The starting design was an antibody Fv modelled against an AlpA family phage regulatory protein from Pseudohongiella sp., which it met mainly through CDR-H3 and the light-chain loops.

Target: MNQSTPIHLLRMPDVTKRMGVSKATIYNMINEGTFPPPVKLGERTSVFPEHEVAKLQTAIIAGASNEEVKQIVISIQETRKFGH

Starting design: VH: EVKLEESGGGLVQPGGSMKLSCVASGITFSNYSFSWVRQSPEKGLEWVAEIKSKSYNYATHYAASVKGRFTISRDDSKSSVYLQMNNLRPEDTGIYYCTTYNNDRDDEDYWGQGTSLTVSS VL: DIVLTQSPASLAVSLGQRATISCRASESLSLFGVKLLNWFQQRPGQPPKLLIYAGSYLLSGVPARFSGSGSGTDFSLNIHPMEEDDTAMYFCQQVLKLPLTFGGGTKLEIK

Modelled complex:
Amino acid sequence: MNQSTPIHLLRMPDVTKRMGVSKATIYNMINEGTFPPPVKLGERTSVFPEHEVAKLQTAIIAGASNEEVKQIVISIQETRKFGH
Amino acid sequence: EVKLEESGGGLVQPGGSMKLSCVASGITFSNYSFSWVRQSPEKGLEWVAEIKSKSYNYATHYAASVKGRFTISRDDSKSSVYLQMNNLRPEDTGIYYCTTYNNDRDDEDYWGQGTSLTVSS
Amino acid sequence: DIVLTQSPASLAVSLGQRATISCRASESLSLFGVKLLNWFQQRPGQPPKLLIYAGSYLLSGVPARFSGSGSGTDFSLNIHPMEEDDTAMYFCQQVLKLPLTFGGGTKLEIK
């Protein structure tokens, strides 16, 4: 992964627009483990990395099963921890 | 509807103690973090203490001005947050608001009506 | 601690005109392009109410005549057109790091 590419951070309104679903649907998906939880920035701000949202969209368009999506979300969270 | 209801304020002499309570309804209590914010004419709005949700291991943090004197706690079974205030000083005088937020959502911010504390001889 | 300096301390604006409230931080509140600053409204006898989060995002139910702008250390709350219901104290709040701090407030009233 190139280190010169800036990380774009989305807020919930941006996510709902990108995913074409309601805020309630995004929160339900987070609770079910089918959407990555937000990243906390500072003490009170929640953001969503754009590249993670894009990865999930690509997988869903490609026909990923519910279980495959859950595994992708786990992989995303592991990548956050280790910087991949 | 989210509702926060503070109680326990009043008049107390310097060096005294007081315990504030906050009862929450309309939320899944264990998912929420809580803080106390006080307001006075002299200092405006001042963040005092916080206690994080269950998923953050109920971690606590305090403003330097109250650390060692104030203790924030919660009882999830009673949907309640408490602020034990010891060795009170005149500068602790103000309206104390219970506030709540969800760590995963920055568009949720709820405040109670506040309870008044006066520290005076 | 991050110091937030609001100006002016008091502002009287004619009905229908523009009110602009400034908040300056002692250090940058922008992190990865995200603005870690909130705006609160406090009407007389009421608790503070969150109006704007992340610098410019309106909470549900907040009228579009409110807007937030700025980045880094300099932020503004704009109200246009000014209405009677907007008579209140306004506070900025930083959420970058503990202790969370507020500006000293701006009293806004109809001229």
């Amino acid at each position: 992964m190139n280190q010169s590419t800036p990380i774009h951070l989305l807020r919930m309104p941006d996510v709902t627009k990108r995913m074409g679903v309601s805020k309630a649907t995004i929160y339900n998906m987070i609770n079910e483990g089918t959407f990555p939880p937000p990243v906390k920035l500072g003490e009170r701000t929640s953001v969503f990395p754009e590249h993670e949202v894009a990865k999930l969209q690509t997988a869903i368009i490609a026909g990923a099963s519910n279980e495959e999506v859950k595994q992708i979300v786990i992989s995303i969270q592991e990548t956050r921890k280790f910087g991949h | 509807e989210v509702k926060l209801e503070e109680s326990g304020g009043g008049l107390v002499q310097p060096g005294g103690s007081m315990k504030l309570s906050c009862v929450a309804s309309g939320i899944t209590f264990s998912n929420y973090s809580f803080s106390w914010v006080r307001q006075s004419p002299e200092k405006g709005l001042e963040w005092v203490a916080e206690i994080k949700s269950k998923s953050y291991n109920y971690a606590t943090h305090y403003a330097a001005s109250v650390k060692g004197r104030f203790t924030i706690s919660r009882d999830d079974s009673k949907s309640s947050v408490y602020l034990q205030m010891n060795n009170l000083r005149p500068e602790d005088t103000g309206i104390y608001y219970c506030t709540t937020y969800n760590n995963d959502r920055d568009d949720e911010d709820y405040w109670g009506q506040g309870t008044s504390l006066t520290v005076s001889s | 601690d991050i110091v937030l300096t609001q100006s002016p301390a008091s502002l009287a604006v004619s009905l229908g005109q523009r009110a602009t409230i400034s908040c300056r931080a002692s250090e940058s509140l922008s992190l990865f392009g995200v603005k870690l600053l909130n705006w609160f409204q406090q009407r007389p006898g009421q608790p503070p109410k969150l109006l704007i989060y992340a610098g410019s995002y309106l909470l549900s139910g907040v009228p579009a005549r409110f807007s937030g702008s700025g980045s880094g250390t300099d932020f503004s709350l704009n109200i246009h057109p000014m209405e009677e219901d907007d008579t209140a104290m306004y506070f900025c709040q930083q959420v970058l790091k503990l202790p969370l701090t507020f500006g000293g407030g701006t009293k806004l009233e109809i001229k």

H: and L: mark the antibody's heavy and light chains, target residues have no prefix, and numbering is sequential along each chain. CDR-L1 covered the hydrophobic strand residues L9, L41 and V47, CDR-L2 lay against R11 and P13, and CDR-L3 met the loop residues E43 and R44. CDR-H3 reached from R44 to the helix bearing Y27.

All structures and binding outcomes here were computed, and none was measured. Each variant was built on the best design so far, called the parent.

## Variant 1

L:L31M + L:F32S + L:V34I + L:Y57W changed three residues around L41 and a tyrosine lying on R11 and P13. Predicted affinity held about level, and the parent was kept. L:S32 lost most of the phenylalanine's packing, but L:M31 and L:I34 still covered L41 and L:W57 kept the tyrosine's partners, which may have sufficed.

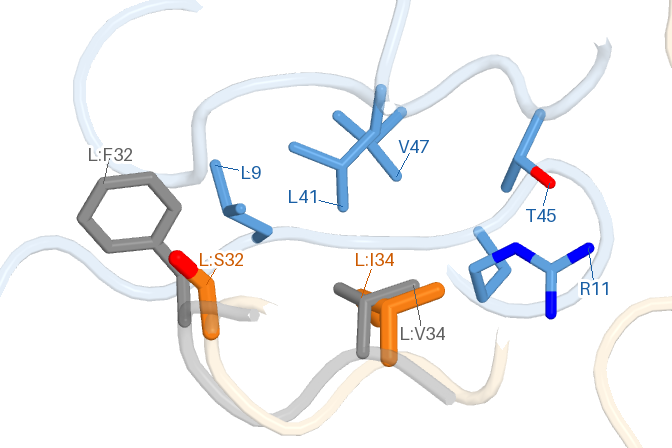
L:V34I and L:F32S near L9, L41 and V47, with old side chains gray, new ones orange and target residues blue. These views use one predicted model apiece and draw its polar contacts as dashes; the description keeps to bonds found in a majority of the models.

## Variant 2

H:Y56S + H:R105Q + L:L36R replaced a tyrosine without lasting contact, an arginine on Y27 and a leucine on L41 and T45. The variant was predicted to bind more weakly. It could not be placed reliably, so a poor fit of charged L:R36 beside L41 is only a guess.

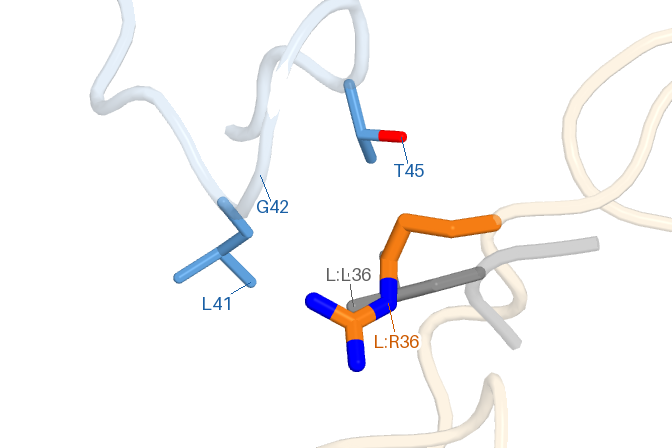
L:L36R beside L41, G42 and T45.

## Variant 3

H:R105Y + L:V34F + L:K97D + L:L98S altered the Y27 contact, a valine amid L9, R11, L41 and V47, and two residues near E43. Predicted affinity fell sharply. No dependable structure emerged, though phenylalanine may have been too bulky for the valine's site.

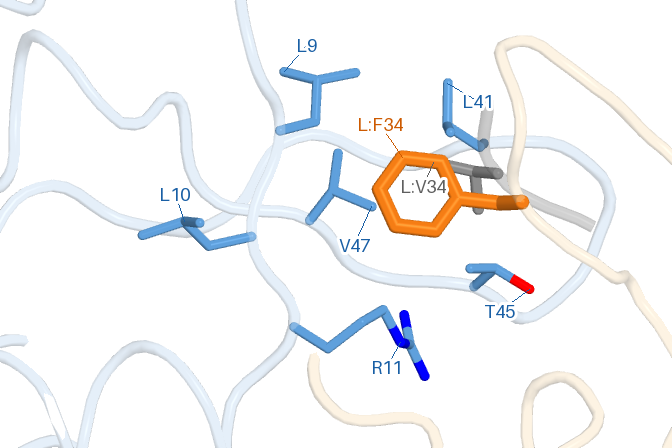
L:V34F among L9, R11, L41 and V47.

## Variant 4

H:D104S + H:D106L + L:F32D + L:V95P replaced two aspartates hydrogen-bonded to S46, the ring on L9 and L41, and a valine bonded backbone to backbone with E43. By the model, binding became far less likely. The arrangement was uncertain, but proline lacks a backbone NH and could have distorted the loop facing E43.

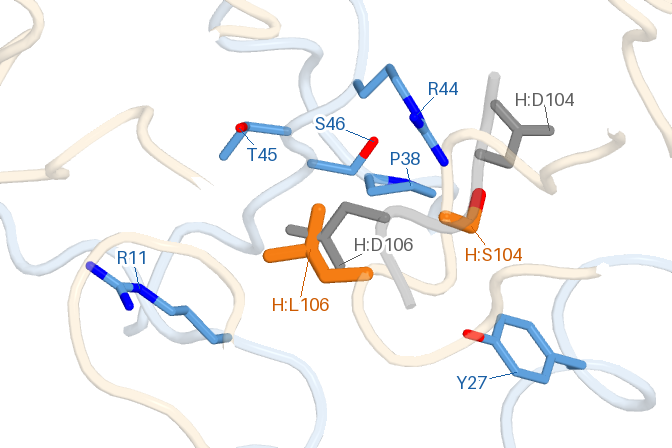
H:D106L and H:D104S near P38, T45 and S46.

## Variant 5

H:D104Y + L:Y53W + L:L96K changed an aspartate touching P38 and S46, and residues grazing P13 and E43, respectively. Predicted binding was essentially unchanged, so the parent stayed. H:Y104 lay against I30, P37 and P38, and L:W53 against R11 and P13, but the added packing brought no evident benefit.

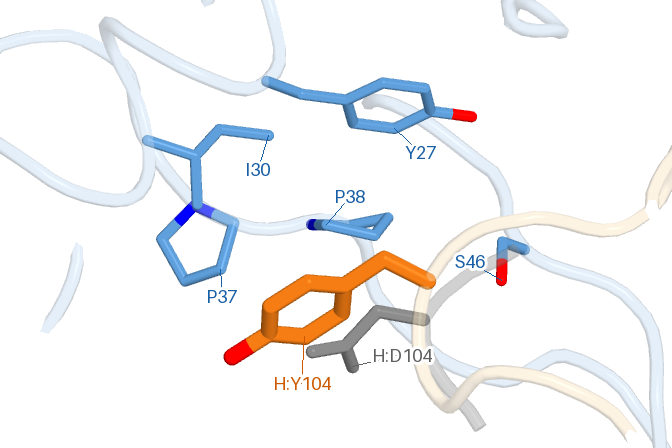
H:D104Y with I30, P37 and P38.

## Variant 6

L:L31R + L:V34E + L:Y57S + L:V95L altered two residues on L41, the tyrosine on R11 and P13, and the valine at E43 and R44. These mutations were predicted to weaken binding. L:E34 formed a salt bridge with R11, but this probably could not repay the packing lost at L:31, L:34 and L:57.

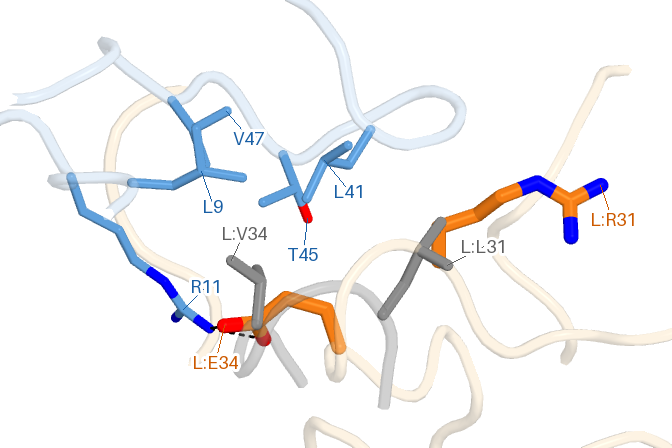
L:V34E and L:L31R near L9, R11 and L41.

## Variant 7

H:Y101F + L:F32Y + L:G33D changed the ring on R44, the ring on L9 and L41, and a glycine whose backbone bonded to R11. Predicted affinity rose, and this variant became the parent. H:F101 stayed on R44, L:Y32 extended its packing to I7, and L:D33 hydrogen-bonded to H8 and the L9 backbone. The wider grip on this segment plausibly helped, though no mutation was tested alone.

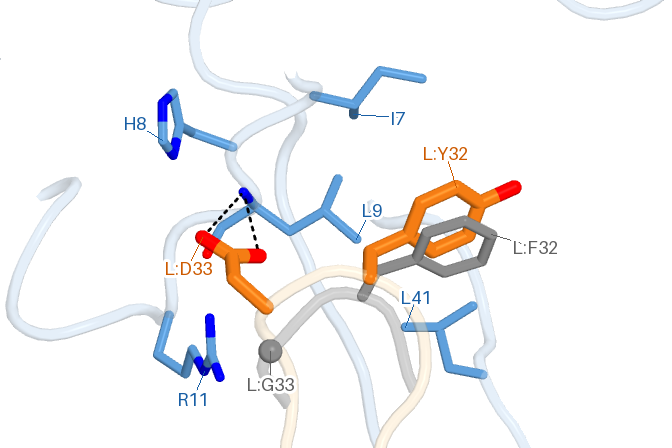
L:F32Y and L:G33D beside I7, H8 and L9.

## Variant 8

H:F101S + H:D104N + L:Y32R replaced the ring on R44, an aspartate bonded to S46, and the ring spanning I7, L9 and L41. The variant was less likely to bind, by the model. H:S101 scarcely reached R44 and L:R32 kept only L9, suggesting that lost packing outweighed a new salt bridge from H:K52 to E43.

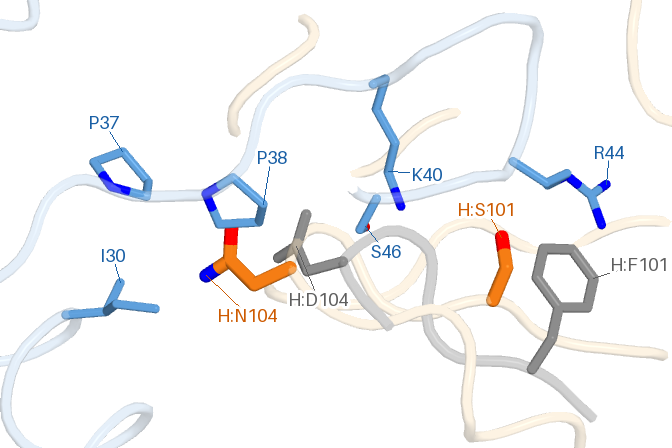
H:D104N and H:F101S near P38, R44 and S46.

## Variant 9

L:K35Q + L:Y53E changed a lysine with no stable contact and a framework tyrosine that brushed R11 and P13. The variant was predicted to bind more tightly, and both mutations were carried forward. L:E53 and H:D106 now formed salt bridges with R11, while L:Q35 remained unengaged. Removing a positive charge and adding a negative one likely suited this basic surface.

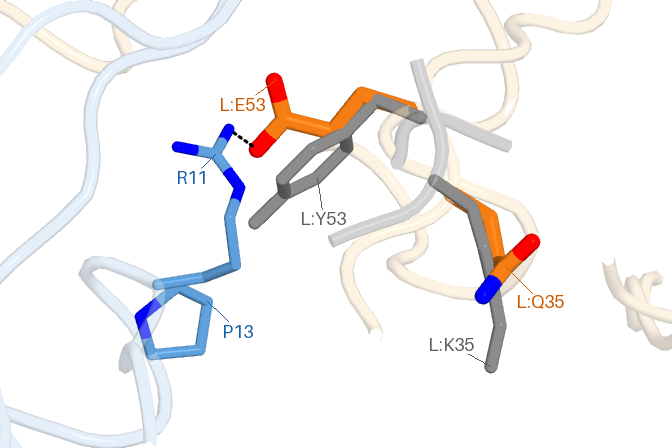
L:Y53E and L:K35Q with R11 and P13.

## Variant 10

H:D106F + L:L31K + L:V34I + L:K97A altered an aspartate contacting R11, M12 and Y27, two residues on L41, and a lysine skimming E43. Predicted affinity hardly moved, and the parent was retained. H:F106 rested on S46, while L:K31 and L:I34 kept L41 covered. The aspartate's salt bridge seemed dispensable, perhaps because L:E53 also paired with R11.

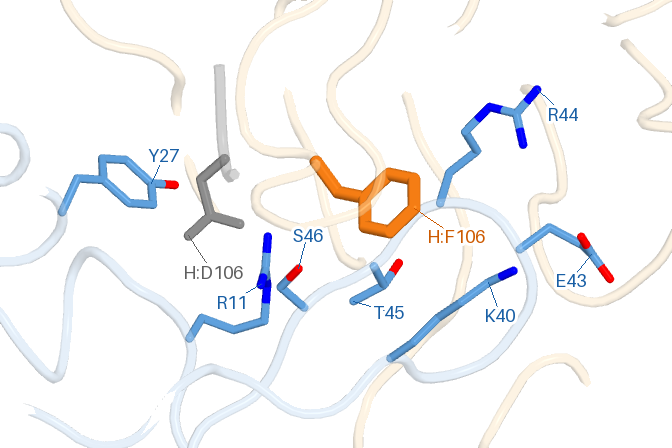
H:D106F among R11, Y27 and S46.

## Variant 11

L:Y57W + L:V95R replaced a tyrosine that lay on R11 and P13 and by now hydrogen-bonded to D14, along with the valine against R44. The pair was predicted to weaken binding greatly. L:R95 kept the backbone bond to E43 but put positive charge beside R44, and L:W57 traded P13 and D14 for V47. Charge repulsion probably compounded the lost hydrogen bond.

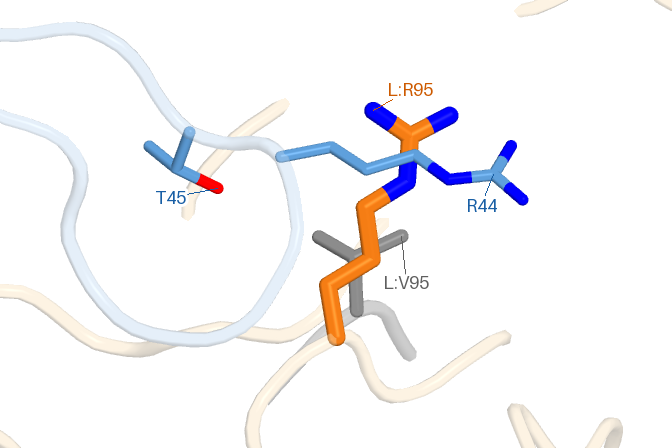
L:V95R beside R44 and T45.

## Variant 12

H:R105M + L:Y57W changed the arginine on Y27 and, again, the tyrosine bonded to D14. Predicted affinity fell. H:M105 added contacts with I30 and S46, but L:W57 again left P13 and D14, H:D106 lost its bridge to R11, and L:Y32 and L:V34 came off L9. Together, those losses probably exceeded the gain.

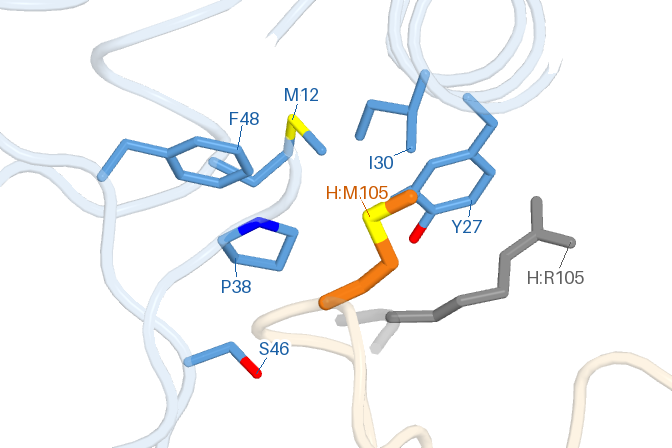
H:R105M near Y27, I30 and S46.

## Variant 13

H:N103D + H:D109E + L:L31K + L:L96Q altered an asparagine on K40, an unengaged aspartate, a leucine on L41 and another grazing G42 and E43. The set was predicted to strengthen binding and became the parent. H:D103 formed a salt bridge with K40, and the longer H:E109 formed one with R44. These pairs are the likeliest explanation, since the two light-chain positions kept their former contacts.

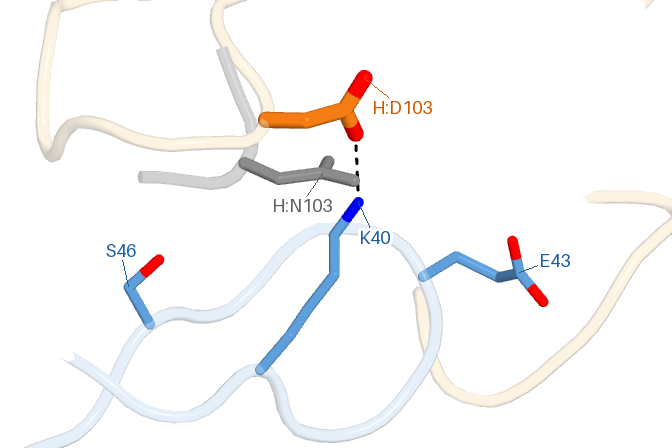
H:N103D with K40, E43 and S46.

## Variant 14

H:F101Q + H:D103E + L:V95I changed two residues against R44 and the aspartate paired with K40. The variant was predicted to bind more weakly. H:Q101 gained hydrogen bonds to R44, but H:E50 lost its salt bridge there, and H:E103 held K40 only through a backbone bond. The acid's length may therefore have mattered as well as its charge.

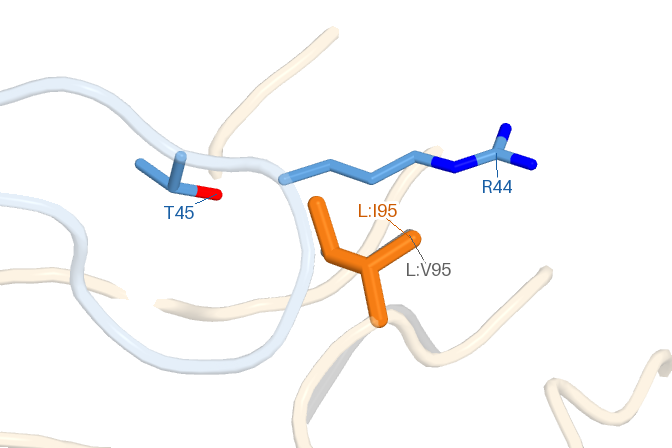
L:V95I next to R44 and T45.

## Variant 15

H:D104R + L:Y32E + L:L36V replaced an aspartate brushing Y27 and P38, the ring on I7, L9 and L41, and the leucine on L41 and T45. Binding became less likely, by the model. L:V36 kept its partners, but L:E32 retained only L9, and H:D103, now beside an arginine, lost its bridge to K40. Either loss could have contributed.

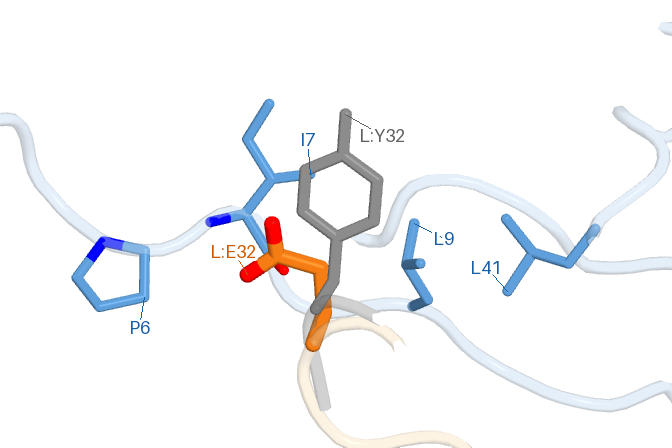
L:Y32E near I7, L9 and L41.

## Variant 16

H:R105Y + L:Y57F changed the arginine on Y27 and removed the hydroxyl from the tyrosine bonded to D14. Predicted affinity fell. H:Y105 spread onto I30 and P38, but L:F57 touched only R11, and H:D106 left R11 to replace H:D103 at K40. The disturbed polar contacts probably cost more than the packing returned.

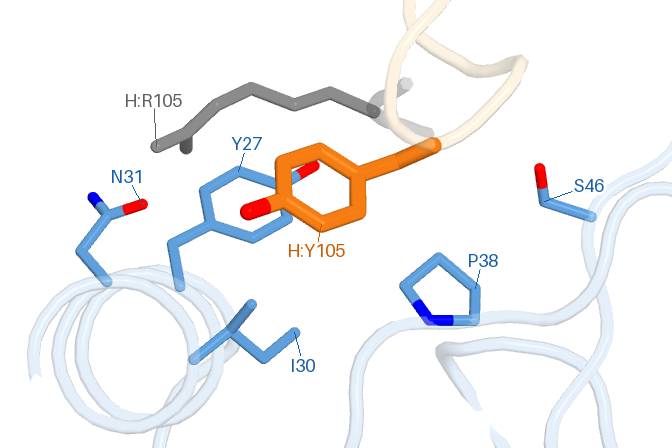
H:R105Y with Y27, I30 and P38.

## What the predictions favored

Variant 13 was the best overall and was predicted to bind far more tightly than the start, with a confidently modelled interface. It carried H:Y101F + H:N103D + H:D109E + L:L31K + L:F32Y + L:G33D + L:K35Q + L:Y53E + L:L96Q.

Final design: VH: EVKLEESGGGLVQPGGSMKLSCVASGITFSNYSFSWVRQSPEKGLEWVAEIKSKSYNYATHYAASVKGRFTISRDDSKSSVYLQMNNLRPEDTGIYYCTTFNDDRDDEEYWGQGTSLTVSS VL: DIVLTQSPASLAVSLGQRATISCRASESLSKYDVQLLNWFQQRPGQPPKLLIEAGSYLLSGVPARFSGSGSGTDFSLNIHPMEEDDTAMYFCQQVQKLPLTFGGGTKLEIK

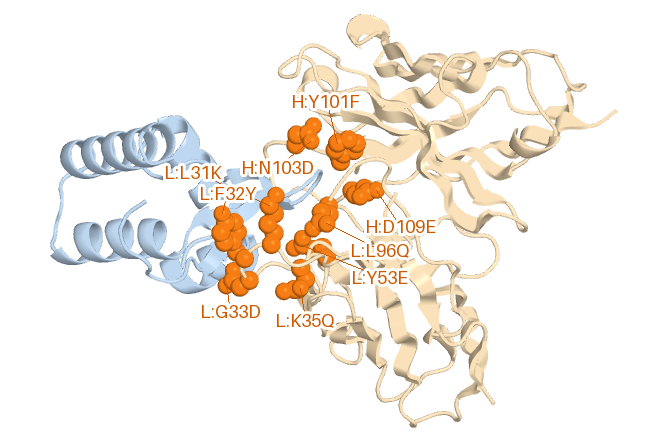
The final complex, with the target pale blue, the binder pale orange and side chains differing from the start as orange spheres.

Because mutations always came in groups, preferences at single positions remain inferences. The predictions favored acids within reach of the target's basic residues: L:E53 at R11, H:D103 at K40 and H:E109 at R44. They also favored hydrophobic cover over I7, L9, L41 and V47 from L:Y32, L:V34 and L:L36, edged by hydrogen bonds from L:D33. An aromatic H:101 and a compact L:V95 suited R44, while tyrosine at L:57 was preferred once it reached D14.

The predictions argued against positive charge or proline at L:95, charged side chains at L:32, L:34 or L:36, and replacing H:R105. L:31 tolerated methionine or lysine, and extra packing around I30 and P38 never came with a predicted gain.